# Exploring a nanobody's interface with a plant DM2 domain

The target is a DM2 domain-containing protein from flowering plants (Mesangiospermae), possibly just one domain of it: MSSSTTRPKLGPQEGPLLPQSQHHRLQNHLWLDHRAFSKVAPVSPALRKFLGAPESSRTDAVKKIWEYIKLHNLQNPADKREIYCDEKLKTIFNGKDKVGFLEIGKLLSAHFVKTD

The starting binder is a nanobody (VHH): QVQLVESGGGLVQAGGSLRLSCAASGATSDLNLMTWFRQAPGKEREFVAAVRLFDGDTTYLPSVKGRFTISRDNAKNTVYLQMSSLKPEDTAVYYCGGYGIGGSPSSPYGEYWGQGTQVTVSS

Computed backbone of the complex, before any changes:
């Protein structure tokens, strides 16, 4: 139908794709992967409320969550692997009272699923 | 993908020291956290140490704190576990682990493991 012509959002609008003179773009597949990680994207409503911003990169979100955890002393002082969620942190960690520090990446990734 | 290879294990007398290495290759920019786990015969795999890659913060199993130090080479592709004051109960296979940030084209969510290196501490 003609709605397929609602501009596929050609991504960055710098003309066609990128100036062809830059040889590195294709050789640096990891560059593109790295940029995708640092790429700012819309986030879930819960994460938006937590961060106070409608968008974030995954890297920045991880950093801000750890800044929050340390500022509010949410780690178990006897075992830094355990994080005790306060009411705010629960809103992005599925209502859990406690999470392991290895879970944070997985729990956070759910807040980026459909917007990228 | 990320591949992890451990080395540096061996036989050592109680009270001695060993330095384990974990060389990472592949899409290492995907990694958020590097860890060491160990597994003794008949026991479940046990967390030993971790380093968070963006700020260098470390976390240790309480029973090894003060004896073991996790560190990262400036080259950024190798993590070490310096073990000192070793005891027979430290005998285990030591595994290097790596955890991704998520959302990477190479690994939307990744957990990576090495093959392990044997550490044996004799009395």
């Amino acid at each position: 139908m003609s709605s397929s012509t609602t501009r596929p959002k050609l991504g960055p609008q710098e003309g066609p794709l990128l100036p062809q003179s830059q040889h590195h773009r294709l050789q640096n597949h990891l560059w593109l992967d790295h940029r995708a990680f640092s790429k700012v994207a819309p986030v879930s409503p819960a994460l938006r409320k937590f961060l106070g911003a409608p968008e974030s990169s995954r890297t920045d979100a991880v950093k801000k969550i750890w800044e929050y955890i340390k500022l509010h002393n949410l780690q178990n002082p006897a075992d830094k692997r355990e994080i005790y969620c306060d009411e705010k942190l629960k809103t992005i960690f599925n209502g859990k009272d406690k999470v392991g520090f290895l879970e944070i990446g997985k729990l956070l990734s759910a807040h980026f699923v459909k917007t990228d | 993908q990320v591949q992890l290879v451990e080395s540096g294990g061996g036989l050592v007398q109680a009270g001695g020291s060993l330095r384990l290495s974990c060389a990472a290759s592949g899409a290492t920019s995907d990694l958020n956290l590097m860890t060491w786990f160990r597994q003794a015969p008949g026991k479940e795999r046990e967390f030993v140490a971790a380093v968070r890659l963006f700020d260098g913060d470390t976390t240790y199993l309480p029973s090894v704190k003060g004896r073991f130090t996790i560190s990262r080479d400036n080259a950024k592709n190798t993590v070490y576990l310096q073990m000192s004051s070793l005891k027979p109960e430290d005998t285990a296979v030591y595994y290097c682990g790596g955890y991704g940030i998520g959302g990477s084209p190479s690994s939307p969510y990744g957990e990576y493991w090495g093959q392990g290196t044997q550490v044996t501490v004799s009395s």

The site is mostly helical. The nanobody's CDR2 loop meets target Lys63, Trp66 and Lys80, while CDR3 reaches target Arg58, Val62 and Lys106. Framework and loop residues together cover target Phe101 and Leu102.

Numbering is sequential along each chain, with no antibody scheme, and residues are the binder's unless marked as the target's. Each design is compared with the baseline, the best design so far. All structures and outcomes here reflect a model's prediction of the interface, not laboratory measurement.

## Design 1

What does Asp57→Glu/Gly102→Asn do?

Prediction: Predicted affinity decreases sharply. In the baseline, Asp57 in CDR2 forms a salt bridge with target Lys80, and Gly102 in CDR3 makes a backbone hydrogen bond to target Arg58. The variant cannot be placed reliably. Glutamate keeps the charge, so its extra length or the new side chain at 102 may be responsible.

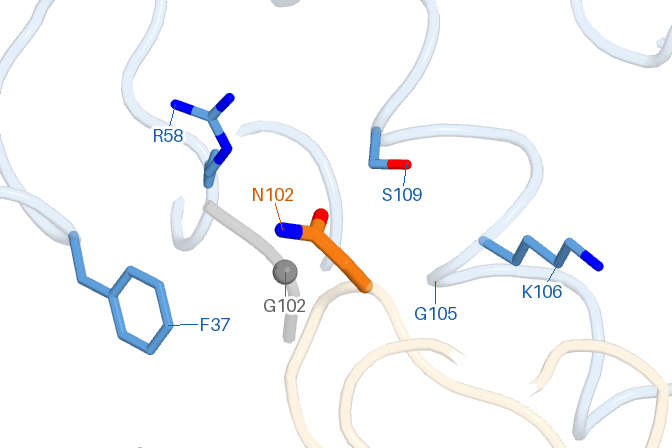
Gly102→Asn on the baseline pose, with the old residue gray, the new one orange, and target residues including Phe37 and Arg58 blue. The close-ups each come from a single predicted structure, whose polar contacts are dashed; the text counts only contacts that most of the models share.

## Design 2

How does Asp30→Asn/Asp57→Asn fare?

Prediction: Predicted binding is much weaker, and the pose becomes uncertain. Asp30 in CDR1 has no stable contact to lose, whereas Asp57 pairs with target Lys80. Neutralizing that salt bridge is a plausible cause, though the replacements are not separated.

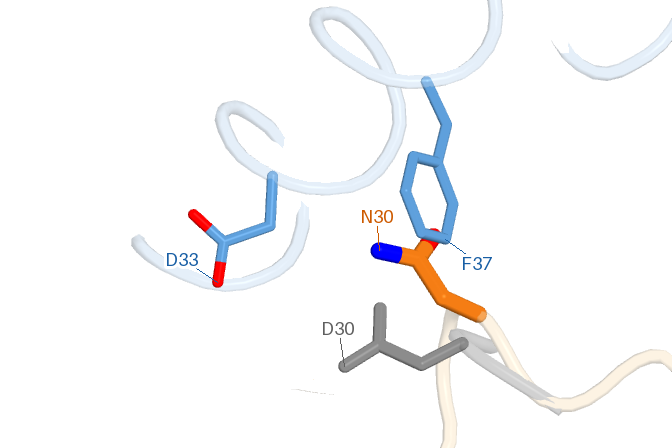
Asp30→Asn on the baseline pose, with target Asp33 and Phe37.

## Design 3

What follows from Gly102→Trp/Tyr109→Trp in CDR3?

Prediction: Predicted affinity decreases. The pose shifts, and Trp102 lies against target Phe37 and Arg58 in place of glycine's backbone hydrogen bond. Trp109 meets target Lys106, as tyrosine does. The added packing may not repay the cost of fitting two bulky rings.

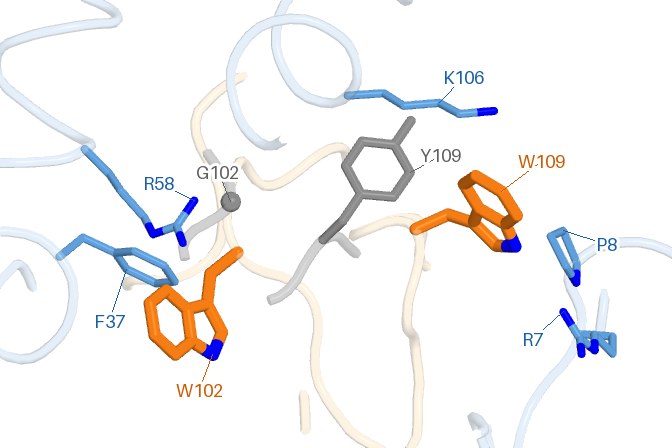
Gly102→Trp/Tyr109→Trp in the new pose, with target Phe37, Arg58 and Lys106.

## Design 4

What happens with Ser29→Gln/Gly102→Ile?

Prediction: Predicted affinity is about unchanged, so the baseline stays. Position 29 in CDR1 grazes target His34 either way. In a shifted pose, Ile102 trades the backbone hydrogen bond for packing against target Phe37, Arg58, Gly105 and Ser109, while Ile101 gains target Thr59. The gains and losses may cancel.

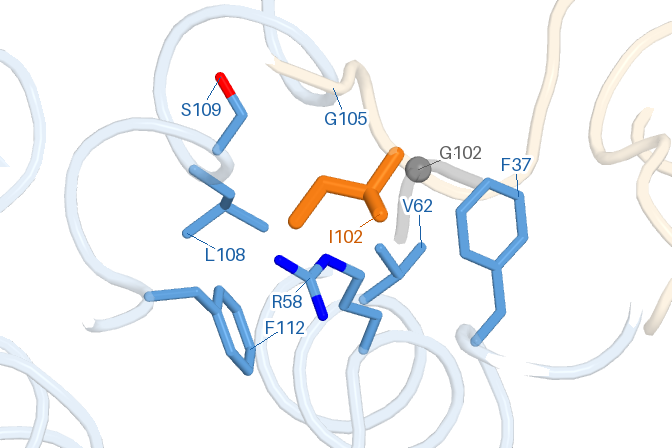
Gly102→Ile in the new pose, with target Phe37, Arg58, Gly105 and Ser109.

## Design 5

How does the interface respond to Arg52→Leu/Thr59→Arg in CDR2?

Prediction: Predicted binding is far weaker, with no dependable pose. The baseline's Arg52 rests on target Trp66, close to the like charge of target Lys70, and Thr59 rests on target Lys80. Leucine removes one possible repulsion but may lose arginine's fit against the ring, while Arg59 may introduce another.

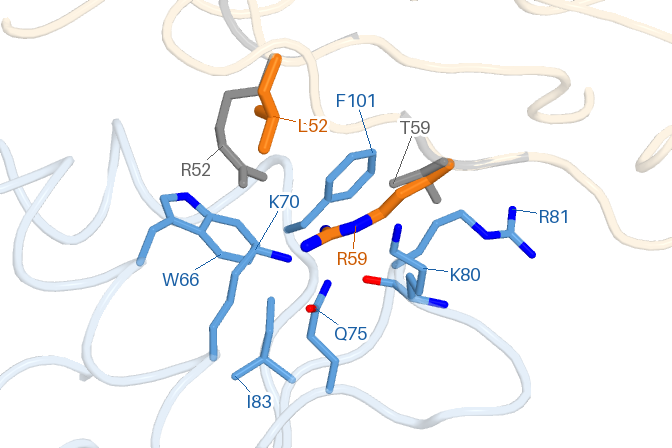
Arg52→Leu/Thr59→Arg on the baseline pose, with target Trp66, Lys70 and Lys80.

## Design 6

What is the effect of Phe54→Met/Ile101→Tyr?

Prediction: There is a large decrease in predicted affinity. Phe54 in CDR2 covers target Lys63 and Trp66, and Ile101 in CDR3 fits against target Arg58 and Val62. The variant has no trustworthy placement. Shape may matter at either spot, since methionine lacks the flat ring and tyrosine is larger and more polar than isoleucine.

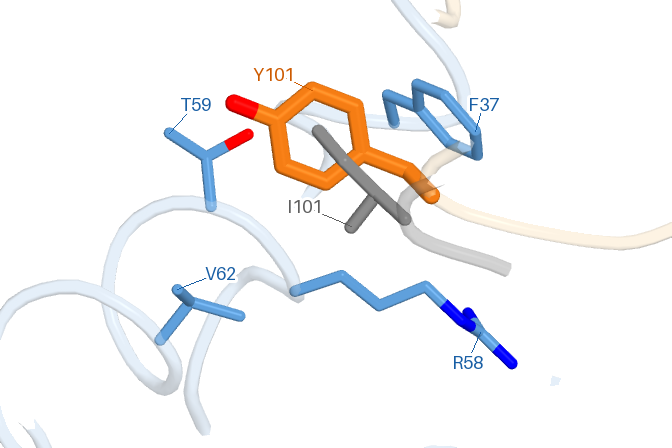
Ile101→Tyr on the baseline pose, with target Arg58, Thr59 and Val62.

## Design 7

What comes of Gly26→Ser/Gly102→Ile?

Prediction: Predicted binding is much weaker, and the pose is unresolved. Gly26 in CDR1 has no lasting contact, while Gly102 hydrogen-bonds to target Arg58. Because design 4 tolerates Ile102, suspicion falls on Ser26 or the combination. Glycine at 26 may permit a backbone shape that CDR1 needs.

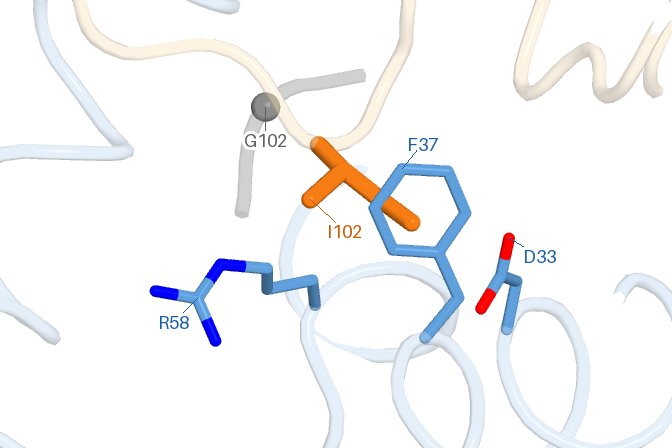
Gly102→Ile on the baseline pose, with target Asp33, Phe37 and Arg58.

## Design 8

How does Thr35→Leu/Gly103→Ile compare with the baseline?

Prediction: Predicted affinity decreases greatly. Thr35 in CDR1 only brushes target Leu102, and Gly103 in CDR3 has no regular partner. With no reliable new pose, the contacts do not explain the loss. The larger side chains might crowd the nanobody's own loops.

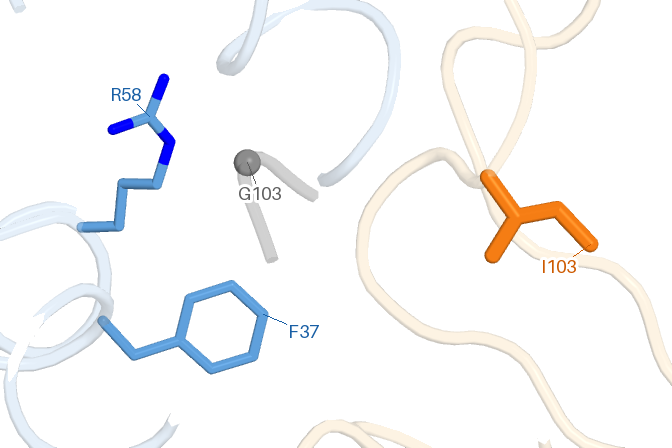
Gly103→Ile on the baseline pose, with target Phe37 and Arg58.

## Design 9

What does Asp30→Pro/Gly103→Gln do?

Prediction: Predicted binding is far weaker. Neither original residue holds a steady contact, and the variant's placement is uncertain. Adding proline to CDR1 and removing glycine from CDR3 both restrict the backbone, so the cause may be loop shape.

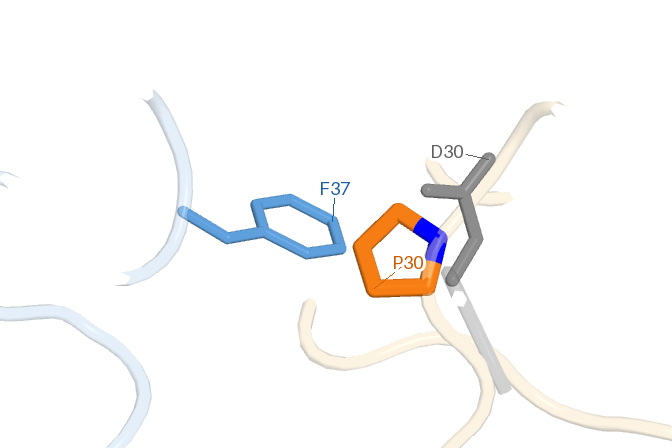
Asp30→Pro on the baseline pose, with target Phe37.

## Design 10

What happens with Asn32→Leu/Ser106→Tyr?

Prediction: Predicted affinity decreases. Asn32 in CDR1 lightly touches target Val62, and Ser106 in CDR3 has no consistent contact. Leucine could in principle suit a valine neighbor, but no clear pose emerges to show such packing or explain the decrease.

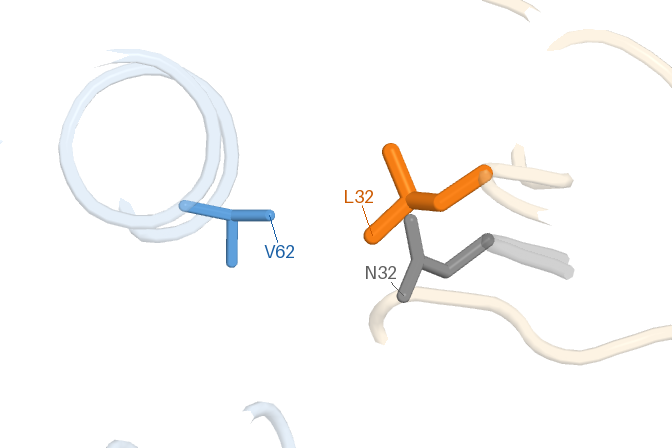
Asn32→Leu, with target Val62.

## Design 11

How does Pro105→Gly/Tyr109→Asp in CDR3 fare?

Prediction: Predicted affinity increases, and both replacements enter the baseline. Position 105 has no stable contact before or after, and Asp109 only grazes target Lys106, where tyrosine packs. As the pose shifts, however, Ile101 gains target Gly105 and Ser104 settles against target Arg58. Glycine may let the loop reseat, and aspartate may suit the positive surroundings, but neither can be credited alone.

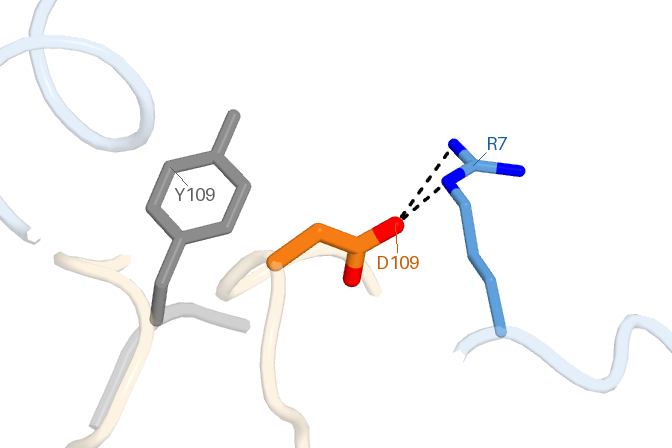
Tyr109→Asp in the new pose, with target Arg7.

## Design 12

What follows from Leu53→Phe/Gly103→Ser?

Prediction: Predicted binding is weaker. In the new baseline, Leu53 in CDR2 lies against target Leu32 and Gly103 brushes target Arg58. Neither replacement keeps its contact, and in the shifted pose Ser104 also loses its packing on target Arg58. These losses probably account for the result.

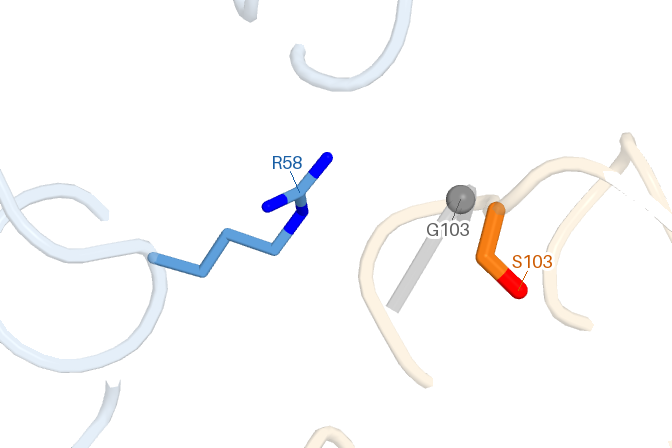
Gly103→Ser, with target Arg58.

## Design 13

What is the effect of Gly26→Arg/Glu111→Asp?

Prediction: Predicted affinity decreases steeply, leaving no dependable pose. Gly26 has no steady partner, and Glu111 in CDR3 just reaches target Arg7 and Lys9. Aspartate may fall short of them, but the parallel with design 7 suggests that losing Gly26 contributes.

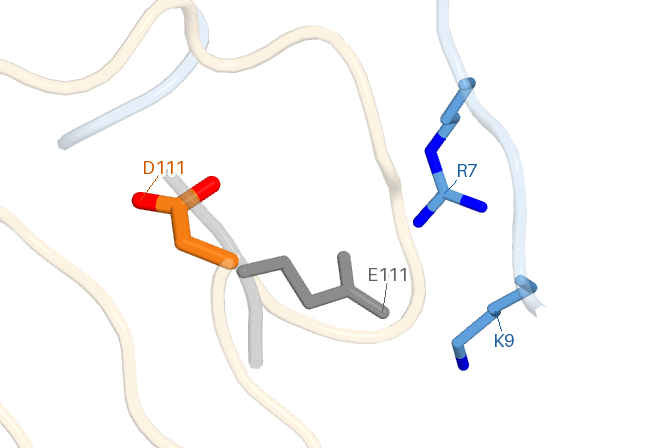
Glu111→Asp on the baseline pose, with target Arg7 and Lys9.

## Design 14

What comes of Thr59→Asn/Glu111→Met?

Prediction: Predicted binding is much weaker, and the variant cannot be positioned with confidence. Thr59 now only skims target Lys80, Arg81 and Phe101, as Glu111 does target Arg7 and Lys9. Such light contacts explain little, though the branched threonine may help support the CDR2 strand.

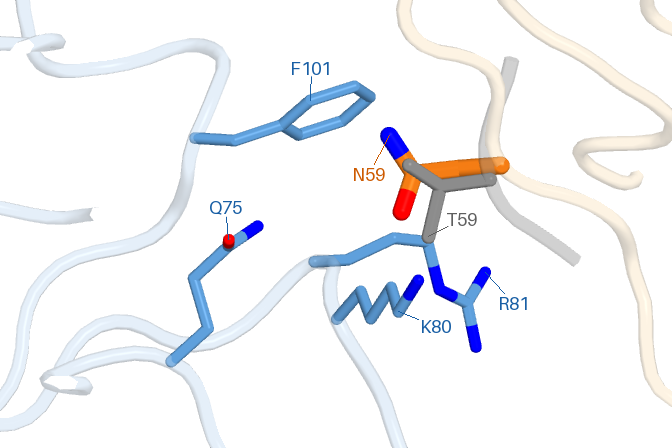
Thr59→Asn, with target Lys80, Arg81 and Phe101.

## Design 15

How does the interface respond to Ser29→Thr/Asp30→Asn in CDR1?

Prediction: Predicted affinity decreases sharply. The baseline's Ser29 sits against target Phe37. The variant adopts a different pose, in which Asn30 takes that contact and Thr29 just reaches target His34. Designs 2 and 9 also lose Asp30 and fare badly, so its charge may matter indirectly.

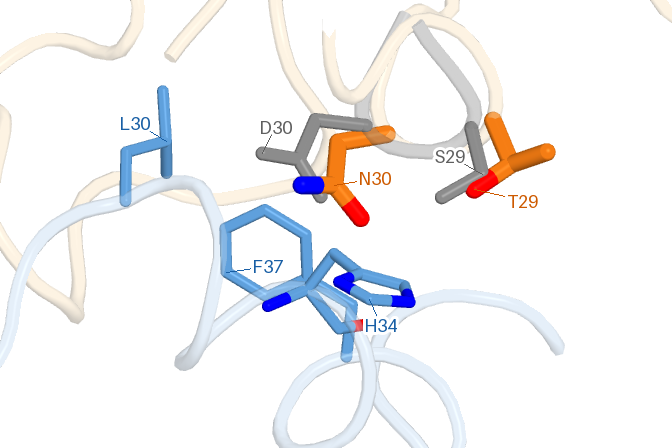
Ser29→Thr/Asp30→Asn in the new pose, with target Leu30, His34 and Phe37.

## Design 16

What does Tyr99→His/Glu111→Gln in CDR3 do?

Prediction: Predicted binding is stronger, and both replacements carry forward. His99 keeps tyrosine's packing against target Leu102 with a smaller ring. The pose shifts, and position 111 exchanges faint contacts with target Arg7 and Lys9 for one with target Leu102. A compact ring and a neutral amide may suit this nonpolar spot, though their separate shares are unknown.

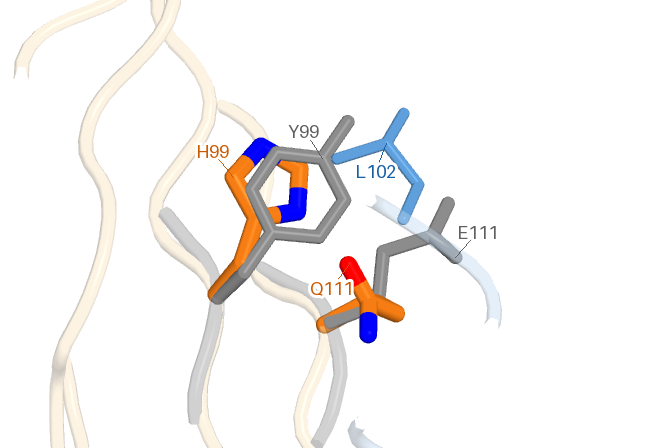
Tyr99→His/Glu111→Gln in the new pose, with target Leu102.

## Design 17

What happens with Ser29→Arg/Gly103→Asp?

Prediction: Predicted binding is far weaker. In the baseline, Ser29 skims target Asp33, Ala36, Phe37 and Thr59. The variant sits differently, with Arg29 hydrogen-bonded to target Ser38. Asp103 loses glycine's light touch on target Arg58 despite their opposite charges. Either larger side chain may be hard to fit into the baseline pose.

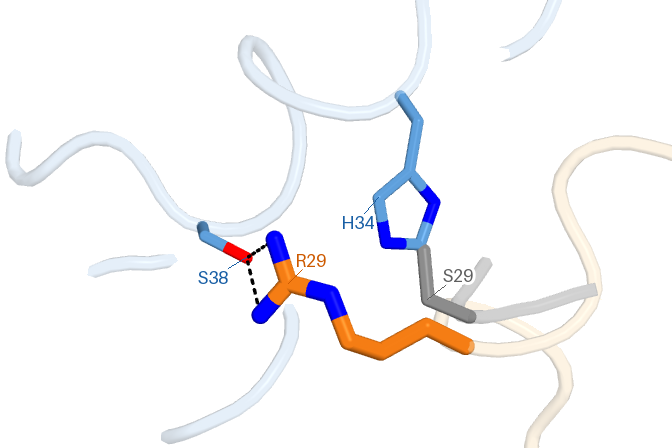
Ser29→Arg in the new pose, with target His34 and Ser38.

## Design 18

How does Thr28→Ile/Leu33→Tyr in CDR1 fare?

Prediction: Predicted affinity is essentially level, and the baseline stays. Ile28 grazes target Trp31 and His34, where threonine has no stable contact. Tyr33 keeps leucine's packing on target Phe101 and adds target Leu102, which Thr35 also packs against in the shifted pose. This hydrophobic patch seems to have room for a ring, with no net gain for the pair.

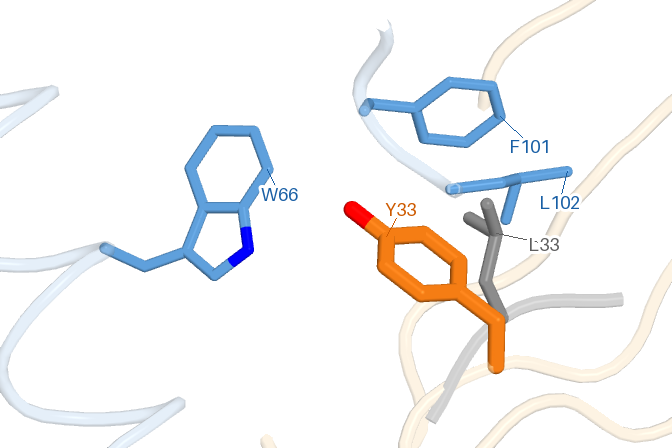
Leu33→Tyr, with target Trp66, Phe101 and Leu102.

## The resulting nanobody

The best overall is design 16, carrying Tyr99→His/Pro105→Gly/Tyr109→Asp/Glu111→Gln. Its predicted binding is much stronger than the starting nanobody's, and its interface is modelled with moderate confidence.

Its sequence is: QVQLVESGGGLVQAGGSLRLSCAASGATSDLNLMTWFRQAPGKEREFVAAVRLFDGDTTYLPSVKGRFTISRDNAKNTVYLQMSSLKPEDTAVYYCGGHGIGGSGSSPDGQYWGQGTQVTVSS

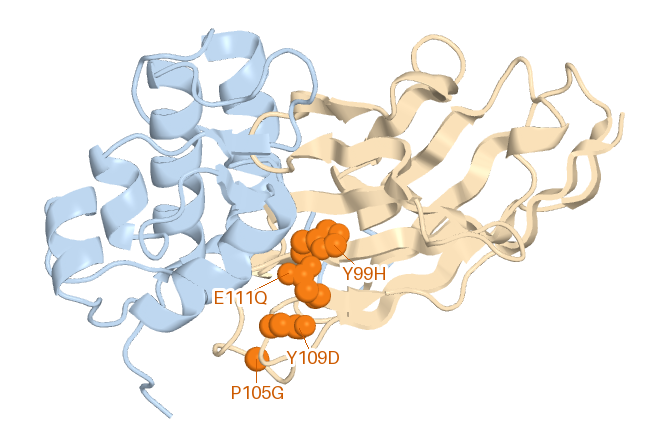
The final complex, with the target pale blue, the binder pale orange and side chains that differ from the start as orange spheres.

## What does this target want from a binder?

The predictions favor nonpolar or ring-shaped side chains over the target's hydrophobic patch. Leu33, Phe47 and Ala50 cover target Phe101, while the binder's Phe37 and His99 cover target Leu102.

In CDR2, they favor aromatic Phe54 and long Arg52 against target Trp66, with acids facing the nearby lysines. Asp55 pairs with target Lys70 and Asp57 with target Lys80, which also takes a backbone hydrogen bond from Thr58.

In CDR3, branched, hydrophobic Ile101 lies among target Arg58, Val62, Gly105, Leu108 and Ser109, and small Ser104 adds packing on target Arg58. The favored replacements come in pairs, Gly105 with Asp109 and His99 with Gln111, and may work by reseating this loop.

The predictions argue against disturbing the CDR2 contacts or Ile101, and against replacing Gly26, Asp30, Thr59 or Gly103, however slight their contacts. Since every design changes two residues, these warnings remain inferences. Bulk is no dependable route either: the designs that add packing through larger side chains at 33 or 102 bring no increase in predicted affinity.